# Minibinder interactions with a HEPN domain-containing protein

The target is a HEPN domain-containing protein, and the sequence shown may be a single domain of it. The site is mostly helical, with some strand and loop residues, and mixes hydrophobic side chains with charged ones.

Target sequence: MNIKIGDYLIASDERQFIVKAKRVVEESKLTKAENIGKEYYQAIAYCTNFNSALKFIPQQVLRSEHDILVIKEKLNKIDEDINAFRNSINLENILVPKEEYEELVEDSKKLSCLEGAGVDNWEGYSEAMEYMEEQA

The binder is a 76-residue minibinder with three helices.

Starting sequence: GINIERTLARVERNRDNIEELINIAQEVIREIKRLLNEYENSSSDKDRERLYQRIIQLTILLEYIYEKAVPLYASR

This is the structural model for those sequences.
């Protein structure tokens, strides 16, 4: 699991949640010039549960209007994904009025009984199937 | 508002129920949107700071819930 917000990352394994902060290599006596400006994530807290991480991170975050825009974009993307998922469920499953569903079930049972009794041997069967295909 | 501890318990109870996880996520989204509106209309620096911290907290919660839901959808 990797959850990013601003300069923070919550990573998890099976045992713990690790809060990491984005850092930038700064100029110092010990810093090679070629490394100045490189980004890395530094672990700053180890939490045994997610609730602890949720309490910790907001206290560390510096307010940024850029991050507000990033959050708005994240919300829109997640809304789009949820709508797409719900639409895919509706295409595989649809909501019908209870009475309509009960009628379909009864019609399906009737058809099953007719097939069990050999309705496919009825002389009108082929014509009925042709008619059904023409209505498609 | 959203109670974090109660919401996390509800997520765990529903870890195999994608529709309920999505319902929970939508509840969190509505609250974040409400807070964003309050943030944009606030002129108080203290209120903006308080709202910002809450918005960050709920955004992390939302991403957590959403990451729990994604594997259930993908396994269909």
């Amino acid at each position: 699991m990797n959850i990013k917000i601003g300069d923070y990352l919550i990573a998890s394994d099976e045992r713990q949640f690790i809060v990491k902060a984005k850092r930038v290599v700064e100029e110092s006596k010990l810093t090679k010039a070629e490394n100045i400006g490189k980004e890395y994530y530094q672990a700053i807290a180890y939490c045994t549960n997610f609730n602890s991480a949720l309490k910790f991170i907001p206290q560390q975050v510096l307010r940024s209007e850029h991050d507000i825009l990033v959050i708005k974009e994240k919300l829109n993307k997640i809304d789009e994904d949820i709508n797409a998922f719900r639409n895919s469920i509706n295409l595989e499953n649809i909501l019908v009025p209870k009475e309509e569903y009960e009628e379909l079930v009864e019609d399906s049972k009737k058809l099953s009984c007719l097939e069990g009794a050999g309705v496919d041997n009825w002389e009108g069967y082929s014509e009925a199937m042709e008619y059904m295909e023409e209505q498609a | 508002g959203i109670n974090i501890e109660r919401t996390l318990a509800r997520v765990e109870r529903n870890r195999d129920n994608i529709e309920e996880l999505i319902n929970i996520a939508q509840e969190v989204i509505r609250e974040i949107k409400r807070l964003l509106n309050e943030y944009e209309n606030s002129s108080s620096d203290k209120d903006r700071e308080r709202l910002y911290q809450r918005i960050i907290q709920l955004t992390i919660l939302l991403e957590y819930i959403y990451e729990k839901a994604v594997p259930l959808y993908a396994s269909r």

All structures and binding outcomes here are computed, and none rests on an experiment. Each mutant is made from, and compared with, the parent sequence, meaning the best design up to that point. Mutations are always in the binder.

## Helix 3 tyrosines

The first mutant combines Y to D at position 52 with Y to L at position 64. Binder Y52 lies against target V61, R63, S64 and I68 and hydrogen bonds to D67 and the S64 backbone, while binder Y64 touches target M1, I3 and F50. Grafting both mutations onto the parent sequence is predicted to loosen its grip greatly, and they are dropped. The complex is too uncertain for new contacts to be read. Losing two large rings is a plausible cause, but this mutant cannot apportion the blame.

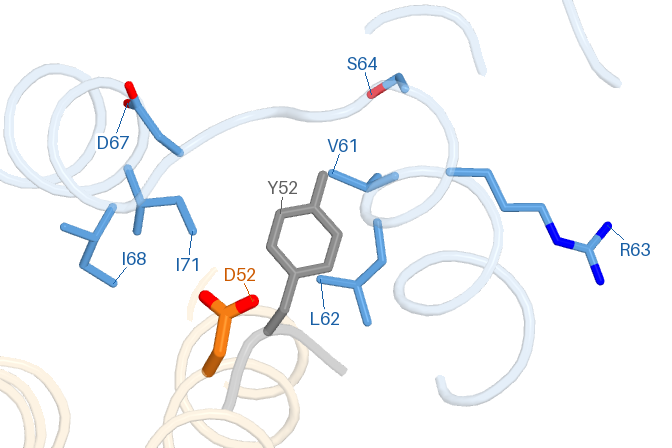
Y to D at position 52, with the old side chain in gray, the new one in orange, and target residues including V61, R63, S64, D67 and I68 in blue. The close-ups each come from a single predicted structure, whose polar contacts are dashed; the discussion ignores those that don't recur across predictions.

The next mutation is Y to H at position 66, where the tyrosine rests against target I78 and D81 and hydrogen bonds to D81. Assessed for binding, the mutant is predicted to hold the target about as strongly as the parent sequence, which stays in place. Histidine keeps both contacts and the hydrogen bond, so a smaller polar ring seems sufficient. Elsewhere, binder E67 reaches target M1, and binder R76 loses its salt bridge to target E92.

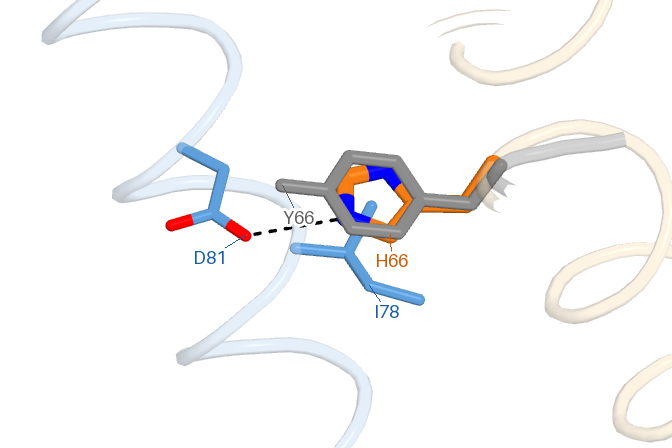
Y to H at position 66, beside target I78 and D81.

Y to Q at position 66 replaces the same ring, next to target I78 and D81, with a flexible amide. The predicted consequence is roughly preserved binding, and the tyrosine stays. Glutamine touches only target I78, while binder E19 gains a salt bridge to target R86 and binder E67 meets target M1. The ring and its hydrogen bond appear dispensable, unless those other contacts compensate.

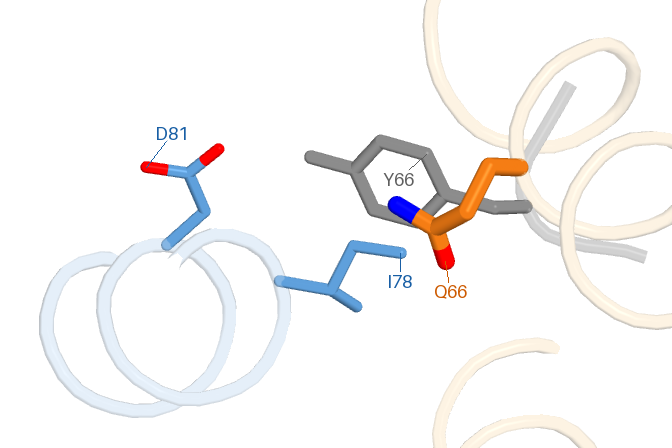
Y to Q at position 66, with target I78 and D81.

Y to F at position 64 removes the hydroxyl from the ring that sits against target M1, I3 and F50. The modelled result is essentially unaltered binding, and the mutation is not adopted. Phenylalanine keeps the same partners, suggesting that this hydrophobic patch has little use for the hydroxyl.

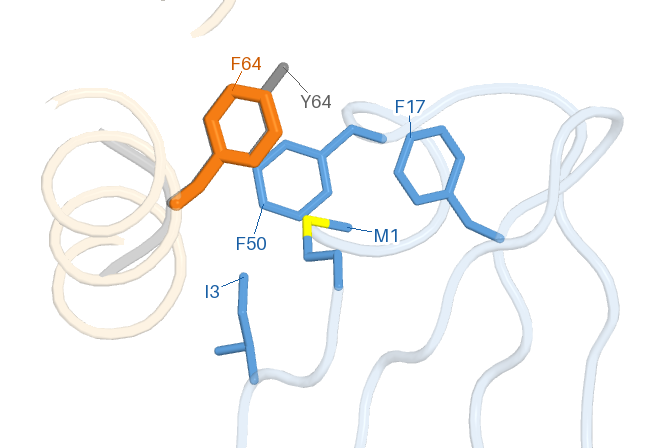
Y to F at position 64, among target M1, I3, F17 and F50.

## The target helix from I78 to I89

I to F at position 18 enlarges a helix 2 side chain that touches target F85. The mutant shows about the same predicted binding and is set aside. The new ring reaches both F85 and I89 of the target, but binder I22 loses its own contact with F85, so gain and loss may cancel.

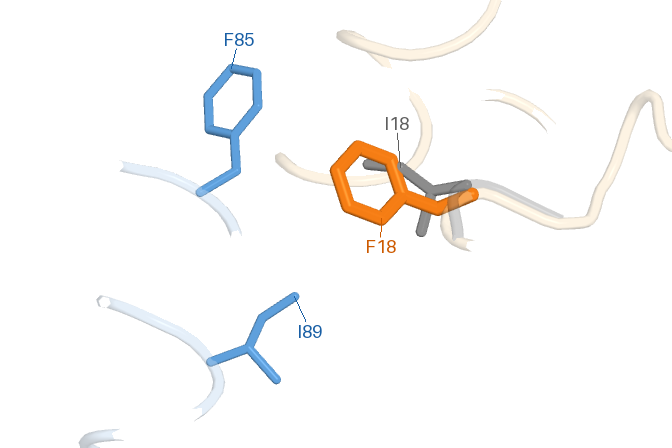
I to F at position 18, near target F85 and I89.

I to L at position 18 keeps the size of the side chain facing target F85 but moves its branch point. Grafting it onto the parent sequence improves the predicted grip, and L18 is carried forward. Leucine contacts target I89 in place of F85. It generally suits a helix better than isoleucine does, which may help in this sequence, but the exchange of partners does not by itself explain the gain.

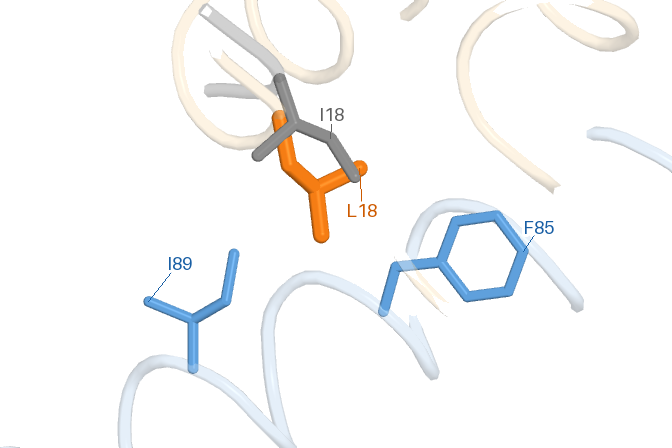
I to L at position 18, near target F85 and I89.

L to I at position 62 makes the opposite swap on helix 3, where the leucine meets target I78. In the prediction, this mutant binds about as strongly as the parent sequence, so L62 remains. Isoleucine also meets target I78, a contact that apparently accepts either shape.

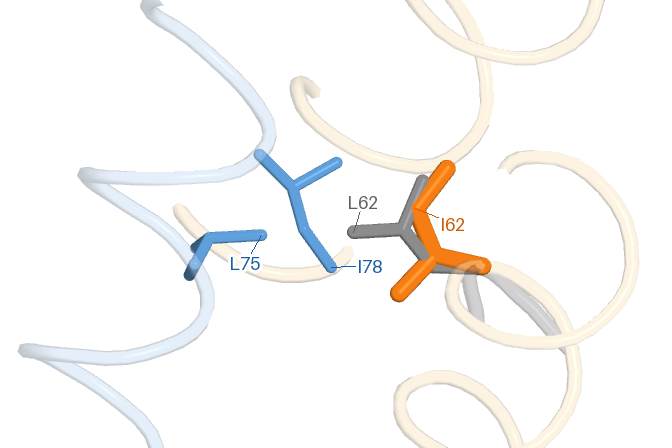
L to I at position 62, with target L75 and I78.

## Around the target's R63 loop

E to Y at position 49 puts an aromatic ring in place of a helix 3 glutamate that forms a salt bridge with target R63. The computed consequence is weakened binding, and E49 is retained. Tyrosine only grazes target V61 and R63, and nearby binder Y52 shifts its packing from target S64 to L62 and D67. A glancing ring contact is probably a poor substitute for the charge pair.

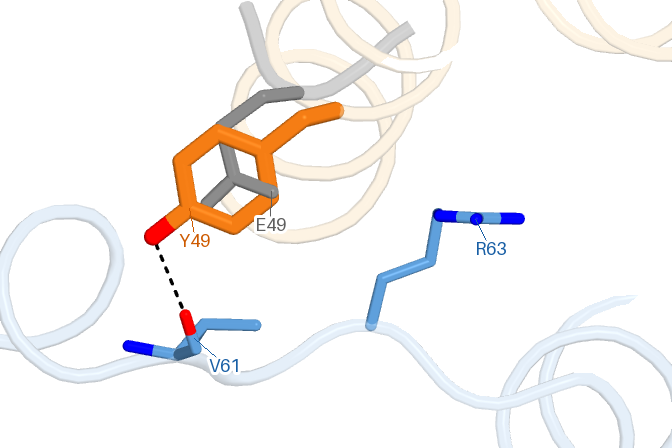
E to Y at position 49, beside target V61 and R63.

Another mutant pairs L to G at position 36 with Y to A at position 52. Binder L36 leans on target I68 and K72, while binder Y52 covers target V61, R63, S64 and I68 and hydrogen bonds to S64 and D67. The model gives impaired binding, and neither mutation is kept. Neither small residue holds a steady contact, and binder Y39 loses its packing against target R63 and its hydrogen bond to E65. The pair likely leaves this region underfilled, and glycine may also destabilize helix 2, though the two mutations cannot be judged separately.

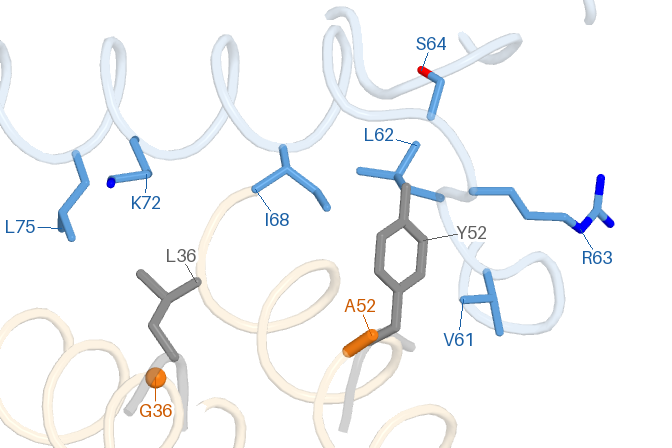
Y to A at position 52 and L to G at position 36, with target residues including R63, S64, I68 and K72.

## The patches at target K55 and F85

Q to E at position 57 comes together with A to I at position 69, both on helix 3. Binder Q57 lies against target L54 and P58, and binder A69 only just reaches target F85. The double mutant shows better predicted binding and becomes the parent sequence. Binder E57 keeps the glutamine's contacts and adds a salt bridge to target K55, while binder I69 settles against target I82 and F85. Among other changes, binder I4 meets target L54 and binder Y73 hydrogen bonds to target S88. The complementary charge, the fuller hydrophobic packing or both could account for the gain.

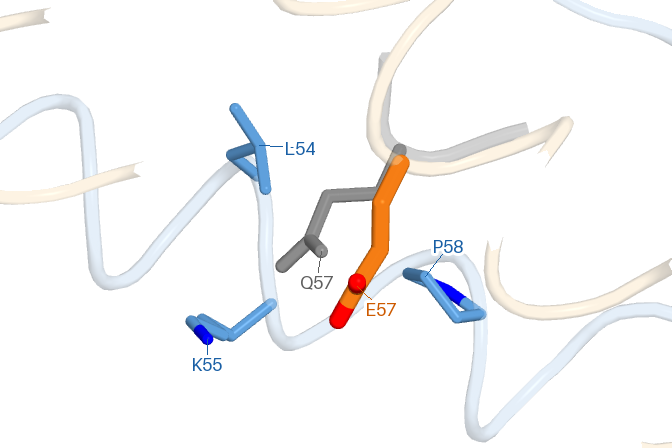
Q to E at position 57, with target L54, K55 and P58.

L to I at position 18 restores the starting residue where leucine now touches target I89. Grafting it onto the parent sequence leaves the predicted grip about the same, so L18 stays. Isoleucine also touches target I89 here, and binder Y39 and R76 pick up contacts with target R63 and I89, respectively. Leucine's earlier advantage therefore looks uncertain, or dependent on the rest of the sequence.

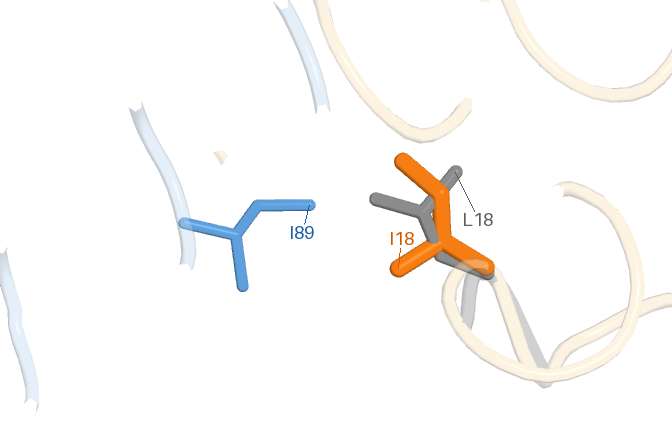
L to I at position 18, next to target I89.

## The target's N-terminus and the helix from F50 to P58

Y to L at position 64, now made alone, puts an aliphatic side chain where the ring meets target M1, I3 and F50. This mutant is computed to bind less strongly than the parent sequence and is discarded. Leucine touches the same residues, but helix 1 contacts rearrange: binder I4 moves from target L54 to F50, and binder E5 leaves target N51 for N49. Since phenylalanine is tolerated, the patch seems to prefer a broad aromatic surface. The loss is milder than in the first mutant, hinting that aspartate at position 52 adds harm there, although the parent sequences differ.

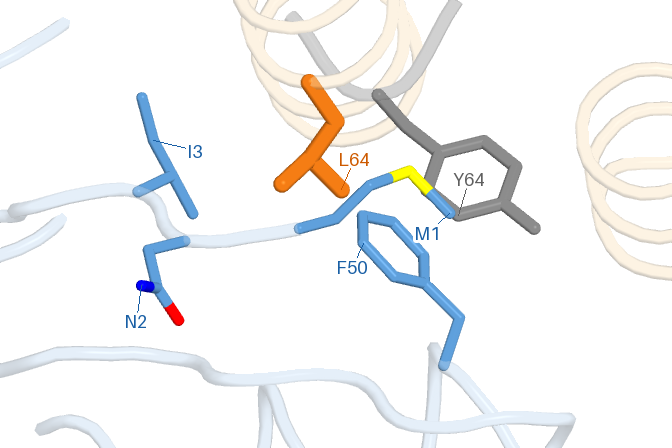
Y to L at position 64, among target M1, N2, I3 and F50.

E to L at position 5 and E to R at position 57 together replace two glutamates that form salt bridges with target K55. Binder E5 also hydrogen bonds to target N51, and binder E57 touches target L54 and P58. The modelled outcome is impaired binding, so both glutamates stay. Binder L5 lies against target F17 and N49, while binder R57 touches target L54 and hydrogen bonds to N51. Target K55 loses both acidic partners and has a new positive charge nearby, a likely cause that cannot be assigned to either mutation alone.

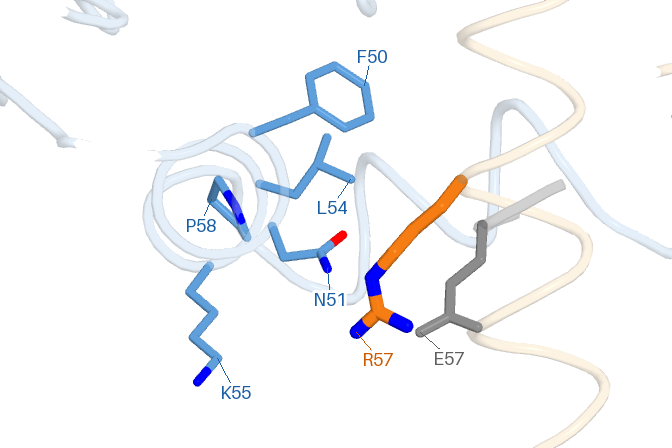
E to R at position 57, with target F50, N51, L54, K55 and P58.

E to P at position 63 changes a helix 3 residue that contacts target I3 and forms a salt bridge with target K74. The mutant shows far poorer predicted binding and is rejected. Proline keeps only the contact with target I3. Along the same helix, binder E57 loses target L54, and binder E67 loses its hydrogen bond to the backbone of target N2. Proline cannot donate a backbone hydrogen bond, so it probably distorts the helix that carries much of the interface.

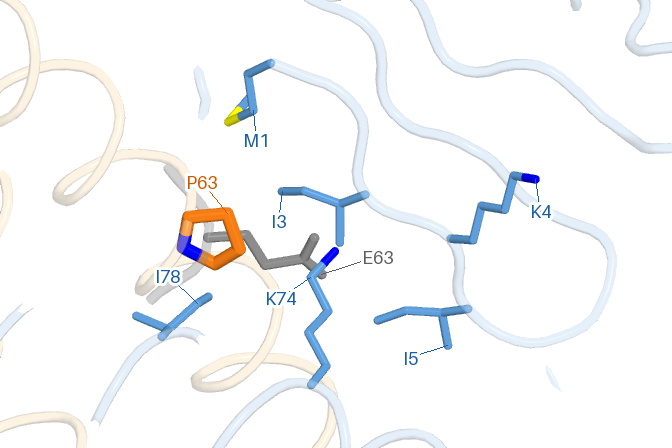
E to P at position 63, with target residues including I3, I5, K74 and I78.

Q to K at position 53 alters a side chain that only brushes target P58. Grafting it onto the parent sequence is predicted to improve the grip, and K53 is carried forward. Lysine rests more fully against target P58, and binder R48 gains contact with target R63. The benefit may come from lysine's long hydrocarbon stem, since its charge forms no salt bridge with the target.

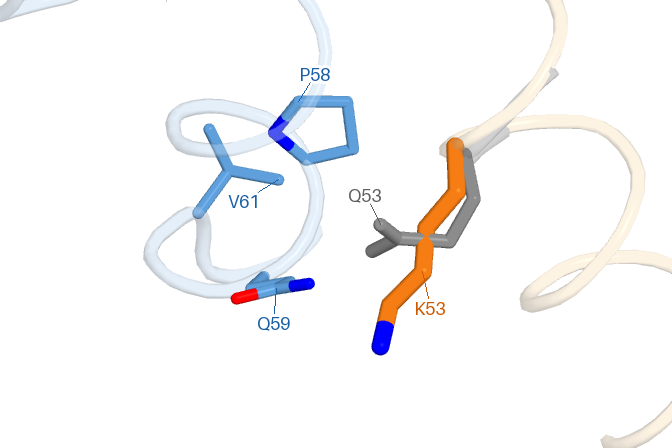
Q to K at position 53, near target P58, Q59 and V61.

E to F at position 63 puts a hydrophobic ring in place of the glutamate that touches target I3 and pairs with K74. The mutant is expected to bind about as strongly as the parent sequence, which keeps E63. Phenylalanine gives up the salt bridge but lies against target I3, K74 and I78, and the added packing may offset the loss. This supports backbone distortion as the main problem with proline.

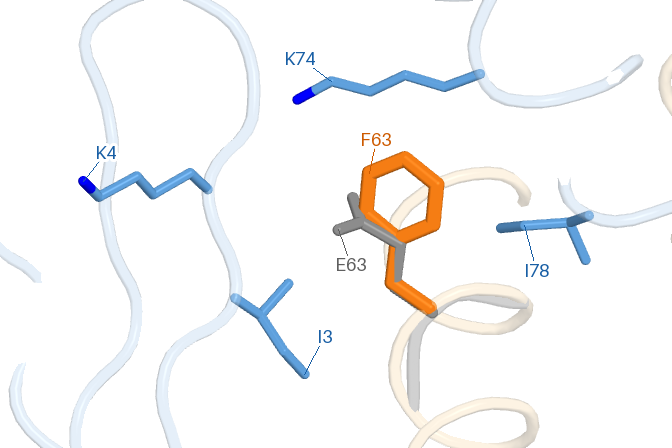
E to F at position 63, with target I3, K4, K74 and I78.

I to T at position 4 makes a helix 1 residue that touches target L54 smaller and more polar. When its binding is modelled, the mutant is about level with the parent sequence, and it is not adopted. Threonine still reaches target L54, probably through its methyl group. On helix 3, binder I56 gains contacts while binder E57 and I60 lose some, with no evident net effect.

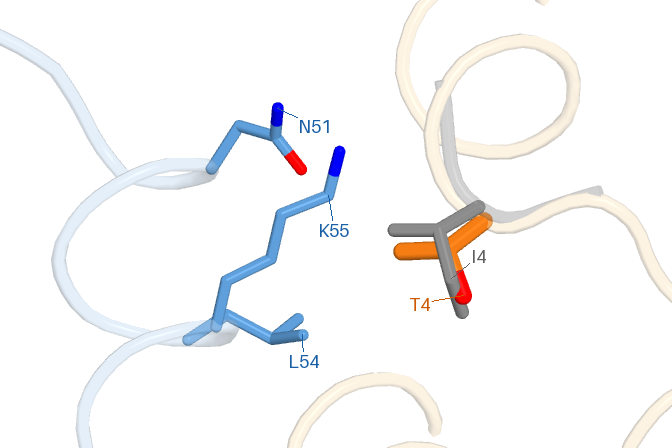
I to T at position 4, beside target N51, L54 and K55.

## The whole interface

The best design carries I to L at position 18, Q to K at position 53, Q to E at position 57 and A to I at position 69. It is predicted to bind far better than the starting design, and its interface is modelled with confidence.

Final sequence: GINIERTLARVERNRDNLEELINIAQEVIREIKRLLNEYENSSSDKDRERLYKRIIELTILLEYIYEKIVPLYASR

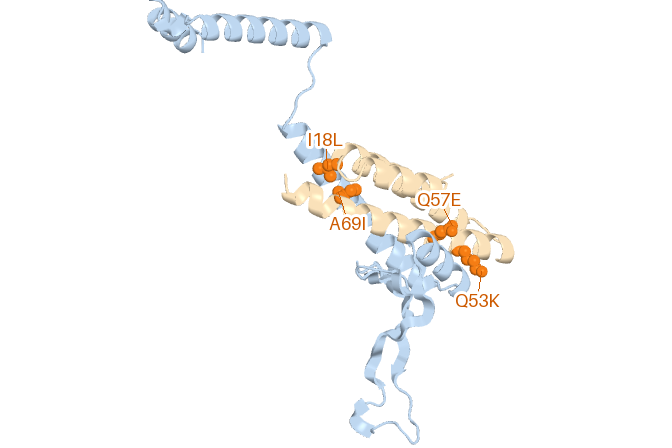
The final complex, with the target in pale blue, the binder in pale orange and the side chains that differ from the start as orange spheres.

The predictions favor an unbroken helix 3 that covers the target's hydrophobic surface, with helix 2 alongside. On the binder, that means an aromatic ring at position 64 against target M1, I3 and F50, and bulky side chains around target I68 and the adjoining loop. Binder Y52 and L36 supply the latter, although neither is tested alone. Lysine is favored at position 53, next to target P58. Position 18 accepts several hydrophobic residues, with a possible edge for leucine.

They also favor acidic binder residues opposite the target's basic ones: E49 facing target R63, and E5 and E57 near target N51 and K55. Binder E57 is favored jointly with I69, which adds packing against target I82 and F85. There is more latitude at binder positions 4, 62, 63 and 66, where threonine, isoleucine, phenylalanine and either histidine or glutamine, respectively, leave predicted binding about the same.

The changes to avoid in the binder, on these predictions, are proline at position 63, leucine at position 64, tyrosine in place of E49, small residues at positions 36 and 52 together, and replacing the acidic pair near target K55 with hydrophobic and basic side chains.